# Editing a minibinder against the UPF0102 protein FMM68_12145

The binder covers a largely helical surface of FMM68_12145, a UPF0102 protein from Clostridia. Methionine, alanine and isoleucine side chains lie there among arginines and a lysine, with neighbouring loops and strand residues completing the site.

Target sequence: MDTKQIGEFGERAAGKYLADKGYRIIRYNFRLKMGEVDIIAQKDSCIVFVEVKTRKNNLFGEPSEYVNRNKQMRIRKAAACYTDIINNDVRFDVIEVFYEQRGAEMAVKKINHIENAF

Starting design, an 82-residue helical minibinder: MSKEEIKKNAEKFFLIAWGFIAKLPKKKRKKLMKLAEKYYDGELNGTELLEKVEAELTPEEKEKFGKIKEFYSNFIKAVNAQ

Here is the predicted structure of the unmutated complex.
Amino acid sequence: MDTKQIGEFGERAAGKYLADKGYRIIRYNFRLKMGEVDIIAQKDSCIVFVEVKTRKNNLFGEPSEYVNRNKQMRIRKAAACYTDIINNDVRFDVIEVFYEQRGAEMAVKKINHIENAF
Amino acid sequence: MSKEEIKKNAEKFFLIAWGFIAKLPKKKRKKLMKLAEKYYDGELNGTELLEKVEAELTPEEKEKFGKIKEFYSNFIKAVNAQ
Repeated sequence: MDTKQIGEFGERAAGKYLADKGYRIIRYNFRLKMGEVDIIAQKDSCIVFVEVKTRKNNLFGEPSEYVNRNKQMRIRKAAACYTDIINNDVRFDVIEVFYEQRGAEMAVKKINHIENAF
Repeated sequence: MSKEEIKKNAEKFFLIAWGFIAKLPKKKRKKLMKLAEKYYDGELNGTELLEKVEAELTPEEKEKFGKIKEFYSNFIKAVNAQ
């Protein structure tokens, strides 16, 4: 599978994980000229903007170091365009999806959800 | 107001200003987004940002800008109350 297919697998797996945890998935791949967000979800009154990292191994990093400053800014800018943040609580999360591949199929090995990652 | 709350509100103000600027006509966006980035980087305070943005607005745009000014005013009042 190519990099795009791996990324799409990870995003769908993260979305399923969030839905199973009671989040409402609003949108995948919200893209603007100045920024983008992999998943926009809602839990209670909070709108959650999620960066998804899809990985084959168990290498871990710090949440803030894992999403560099430029990427964080792009996500924040997209969030500001998406919602009226005067009247909404917003949160920025990271979900790490660890997968294994068996032939043509991929399976989720582990999900690490980092709330308020940045 | 704690240091963490001050940081969160300052970031919220940035996002509010950014979202407003992003909805302006394209010809205004580049200059005003640079000003918002200067605020975010600490090179411009929020009062200065508001003044510079408002100077570029039509009367109709200024009506929508009032809520942003109110947010910042309330934020600064809360900071000064401590």

Nothing here is measured: all structures and effects on binding are computational predictions.

At the start, the binder's first helix places K12, L15 and I16 against target I85, F14 against target M73, and W18 against target M34, K77 and A80. Binder E11 forms a salt bridge with target R76. From the second helix, E37 pairs with target K77 and Y40 rests on target M73. Throughout, residues belong to the binder unless marked as the target's.

## E11S/K12Y/G19W

E11S/K12Y/G19W brings a large predicted loss against the starting design, and no reliable pose emerges. These first-helix edits remove the charge paired with target R76, replace a lysine hydrogen-bonded to the backbone of target I85, and add bulk near target A80. Any of them could be responsible.

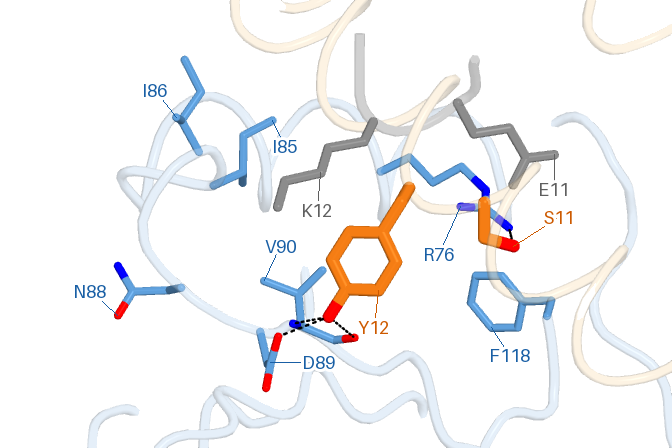
K12Y and E11S near target R76, I85, I86 and D89, with old side chains gray, new ones orange and target residues blue. Throughout, dashed lines are the polar contacts of just the one model drawn; the description keeps to bonds found in a majority of the models.

## K12Y/F14R/D41R

The K12Y/F14R/D41R variant is predicted to bind far more weakly than the start and cannot be placed with confidence. It again gives up K12, and puts a charge where F14 meets target M73. Two added arginines plausibly suit this already basic surface poorly.

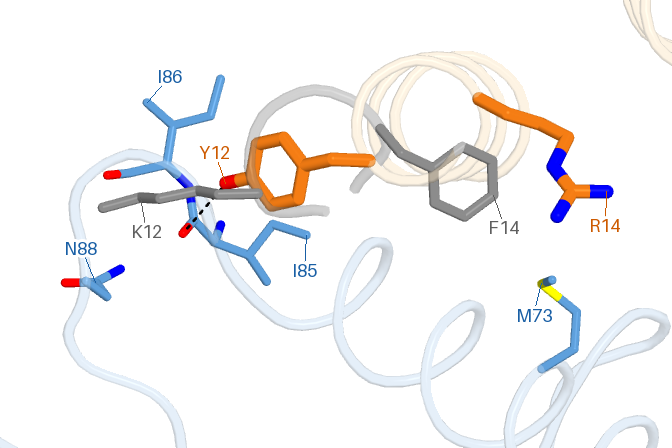
F14R and K12Y with target M73, I85, I86 and N88.

## I16A/Y40M

With I16A/Y40M, predicted affinity rises, and the variant becomes the running best. A16 leaves target I85 but still touches target I86, which now also meets F71 from the fourth helix. The smaller side chain may let that ring approach. M40 only grazes target M73, and F14 loses its contact there. Neither edit can be credited alone.

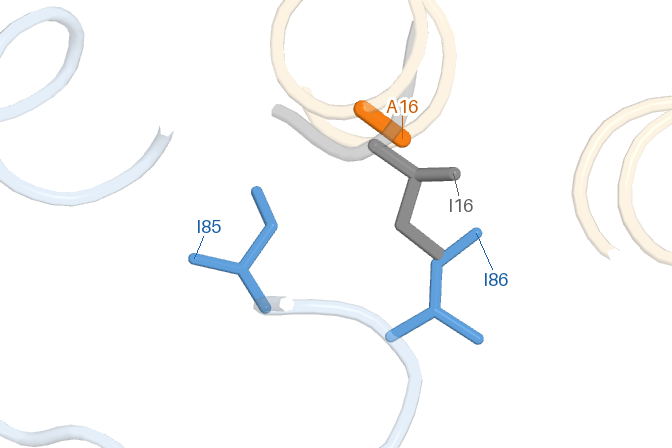
I16A beside target I85 and I86.

## M40F/N74E

M40F/N74E is expected to reduce affinity and is dropped. F40 restores packing against target M73, while position 74, in the fourth helix, makes no lasting contact before or after. The contacts do not explain the loss.

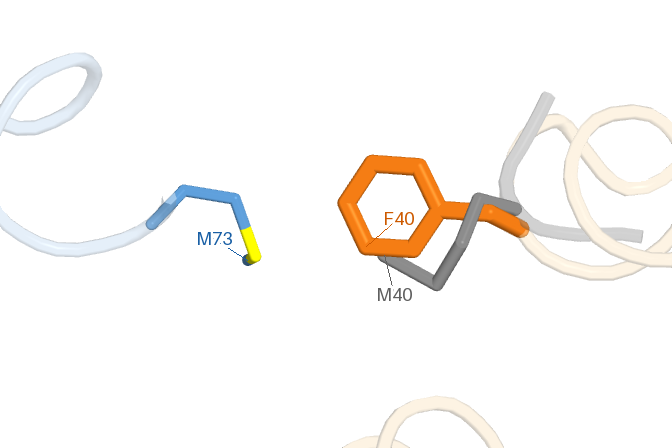
M40F beside target M73.

## E54A/T58N

Predicted affinity is essentially unchanged by E54A/T58N, so the running best stands. Consistent with this, neither position 54 in the third helix nor loop position 58 engages the target in either design.

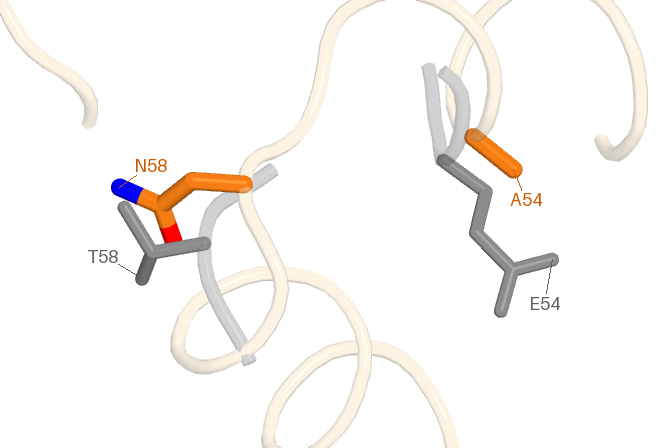
E54A and T58N, with no target residue near enough to draw.

## L15K/F71H

The modelled interface deteriorates sharply with L15K/F71H, leaving no dependable pose. In the running best, L15 lies against target R76, K77 and I85, and F71 against target I86. Lysine would bring positive charge between two basic residues, and histidine offers isoleucine a more polar partner, so both edits are plausible causes.

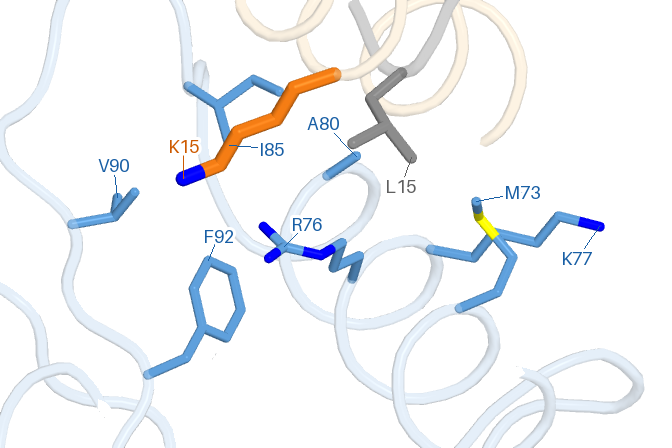
L15K, overlaid on the earlier pose, among target R76, K77, A80, I85 and F92.

## W18F/M40F

W18F/M40F yields a predicted gain and is carried forward. The binder shifts: F18 keeps the tryptophan's contacts with target M34 and K77 and adds target A80, while F40 lies against target M73 and R76. F14 and L15 both leave target K77, the former for target M73 and the latter for target A80 and F92.

Since M40F also appears in a predicted loss, its effect may depend on the smaller ring at 18, or N74E may account for that earlier result.

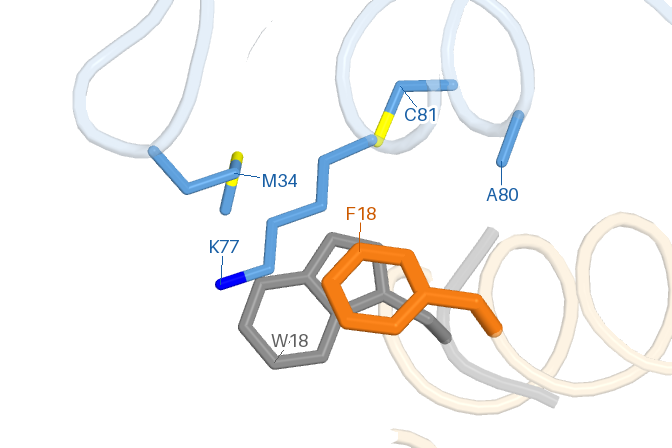
W18F with target M34, K77, A80 and C81.

## K26E/D41E

K26E/D41E makes no appreciable difference to predicted binding and is not adopted. Both positions lie in the second helix, where 26 has no persistent target partner. Glutamate at 41 preserves the salt bridge that aspartate by now makes with target R69, suggesting that either acid serves.

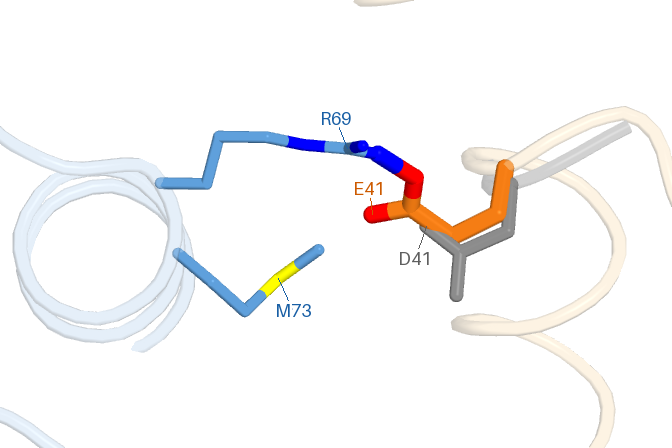
D41E with target R69 and M73.

## F18L/E37D

The F18L/E37D variant is predicted to bind about as tightly as the running best, which stays in place. L18 trades target M34 for target R76, and D37 pairs with both target R69 and K77. K8 and K12 gain salt bridges to target D89, but K12 stops packing against target I85 and I86. These exchanges may roughly cancel.

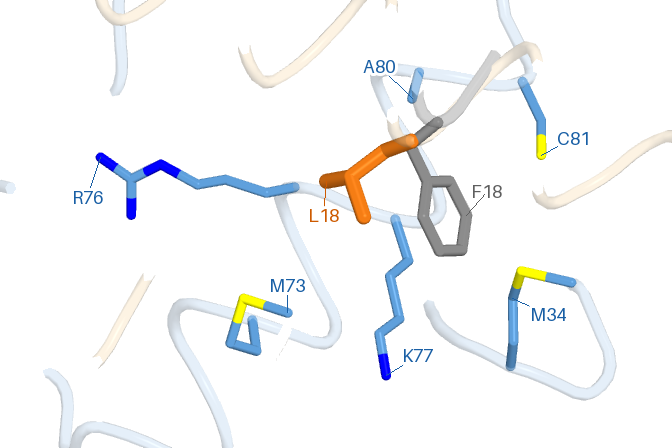
F18L among target M34, R76, K77 and A80.

## F18M/E37W

Predicted affinity falls steeply with F18M/E37W. M18 retains only target K77, and W37 gives up the salt bridge to that lysine to lie on target M73 and R76. Both F14 and F40 lose target M73, suggesting that the bulky indole displaces them, although reduced packing at 18 may contribute too.

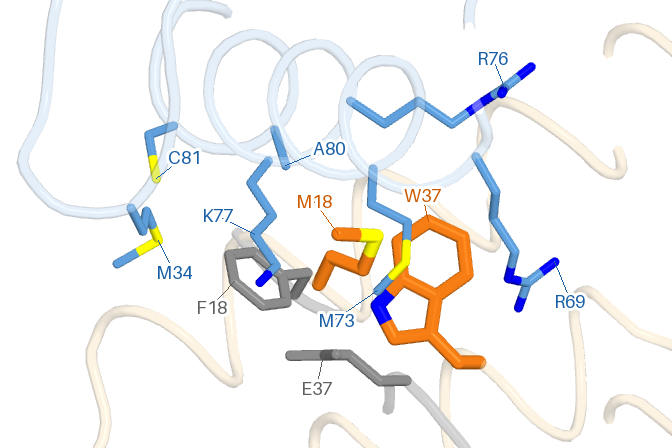
F18M and E37W with target M34, M73, R76, K77 and A80.

## A16K/E37S/F40Y

A16K/E37S/F40Y is expected to reduce affinity greatly, and its binding position is uncertain. It places a charge beside target I86, removes the acid paired with target K77, and adds a hydroxyl to the ring against target M73 and R76. Their separate costs cannot be resolved.

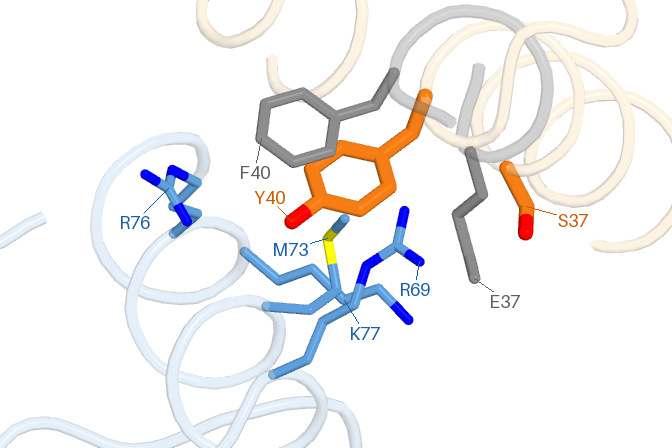
F40Y and E37S, overlaid on the earlier pose, with target R69, M73, R76 and K77.

## D41E/G46T/S73Q

A large predicted loss follows D41E/G46T/S73Q. The binder moves, bringing F18 and K23 onto target C81, while position 41 loses target R69, K12 loses its packing on target I85, and F14 leaves target M73. Because D41E is tolerated alongside K26E, suspicion falls on the other edits, though neither has a stable target contact. Threonine in place of glycine in the third helix might disturb the binder's own packing.

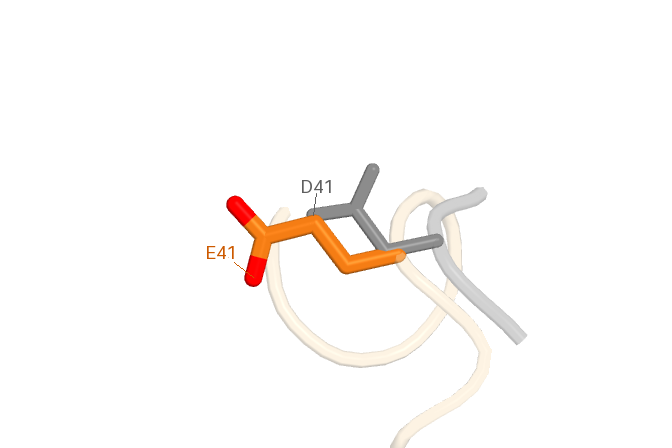
D41E, with the old binder overlaid on the new pose and no target residue near enough to draw.

## F14R/A16E

The F14R/A16E variant is predicted to bind much more weakly, with no trustworthy pose. Both edits put charges at nonpolar contacts, position 14 against target M73 and position 16 against target I86. Stripping water from those charges is probably costly, in keeping with the earlier variants containing F14R or A16K.

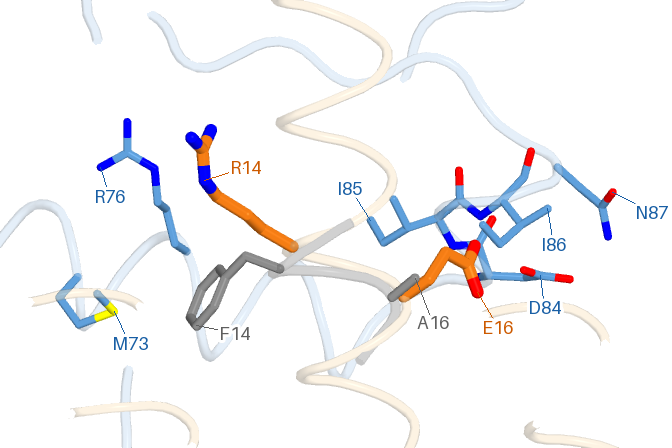
A16E and F14R, overlaid on the earlier pose, with target M73, R76, D84, I85 and I86.

## A10N/G42E/L44G

The modelled interface improves with A10N/G42E/L44G, which becomes the running best. These positions, in the first helix, second helix and following loop, have no lasting target contact before or after. Elsewhere, F18 gains target M73, A22 gains target M34 and M33 gains target K77, while E11 loses target R76, F14 loses target M73 and L15 loses target A80. The edits may adjust how the helices sit, but the contacts do not reveal which one matters.

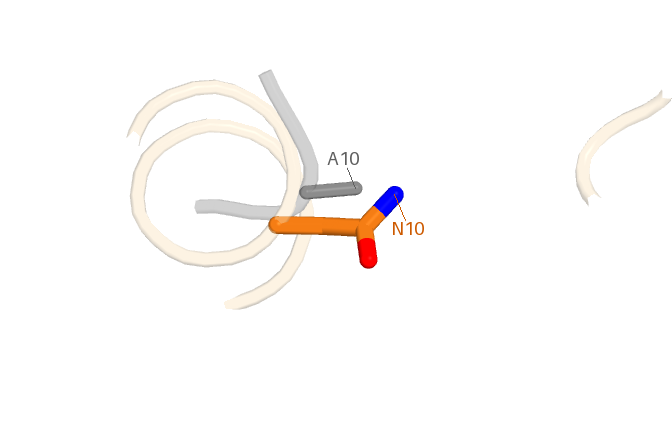
A10N, with no target residue close enough to show.

## F18W/R29G/F40Y

With F18W/R29G/F40Y, predicted affinity falls far below that of the running best. W18 exchanges target K77 for target R76, which Y40 no longer reaches, and G29 loses a glancing contact with target M34. E11 regains its salt bridge, but K12 loses a hydrogen bond to the backbone of target I86. The larger rings may fit less well, and glycine may destabilize the second helix.

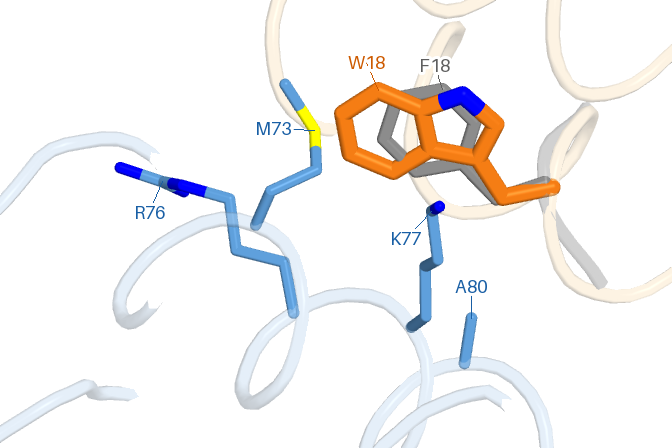
F18W with target M73, R76, K77 and A80.

## F18W/K26E/K67E

F18W/K26E/K67E produces a large predicted loss. W18 again lies on target R76 instead of target K77. E67, in the fourth helix, touches target I86 and hydrogen-bonds to target N87, but brings its negative charge close to target D84. K26E remains without a target partner and is tolerated in an earlier variant, so the tryptophan, the repulsion or both are likelier causes.

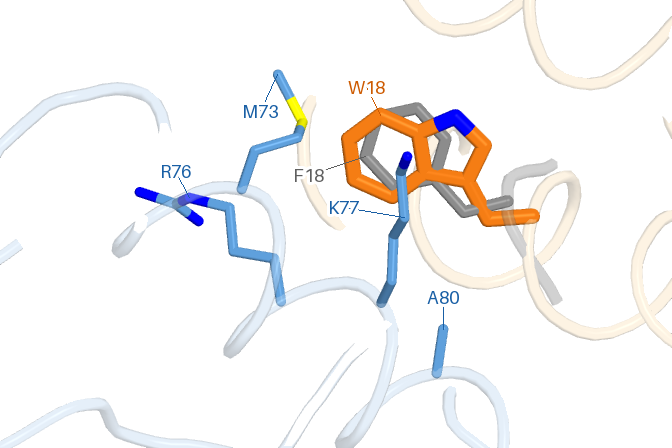
F18W among target M73, R76, K77 and A80.

## A10N/I16A/W18F/Y40F/G42E/L44G together

The best design overall carries these six edits and is predicted to bind far more tightly than the start, with a confidently modelled interface.

Final sequence: MSKEEIKKNNEKFFLAAFGFIAKLPKKKRKKLMKLAEKYFDEEGNGTELLEKVEAELTPEEKEKFGKIKEFYSNFIKAVNAQ

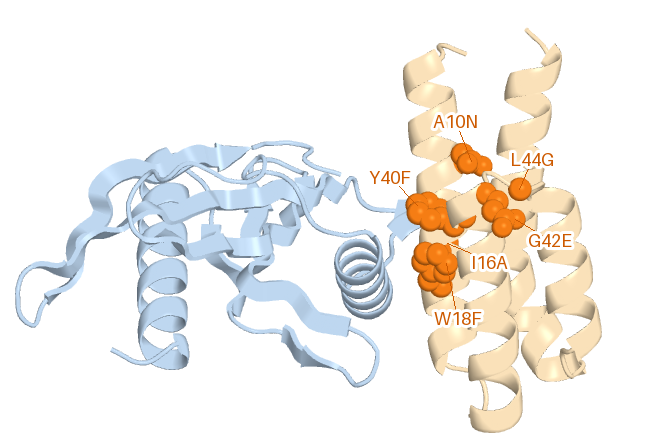
The whole final complex, with the target pale blue, the binder pale orange and side chains that differ from the start as orange spheres.

The predictions favor a nonpolar centre of moderately sized side chains. Leucine at 15 covers target R76, I85 and F92, while alanine at 16 and phenylalanine at 71 share target I86. Phenylalanines at 18 and 40 both meet target M73, and reach target K77 and R76 respectively, with leucine at 18 tolerated alongside E37D. A22 and M33 add packing against target M34 and K77.

Around this centre, the models favor complementary charges: acids at 37 and 41 for target K77 and R69, and lysine at 12, which lies along target I85 and I86, hydrogen-bonds to the latter's backbone and pairs with target D89.

The predictions disfavor variants with charges at 14, 15 or 16, tyrosine at 12, no acid at 37, an acid near target D84, or a return to tryptophan at 18 or tyrosine at 40. Each warning is an inference from combined edits. Positions outside the interface also deserve care, since editing them can change the predicted contacts within it.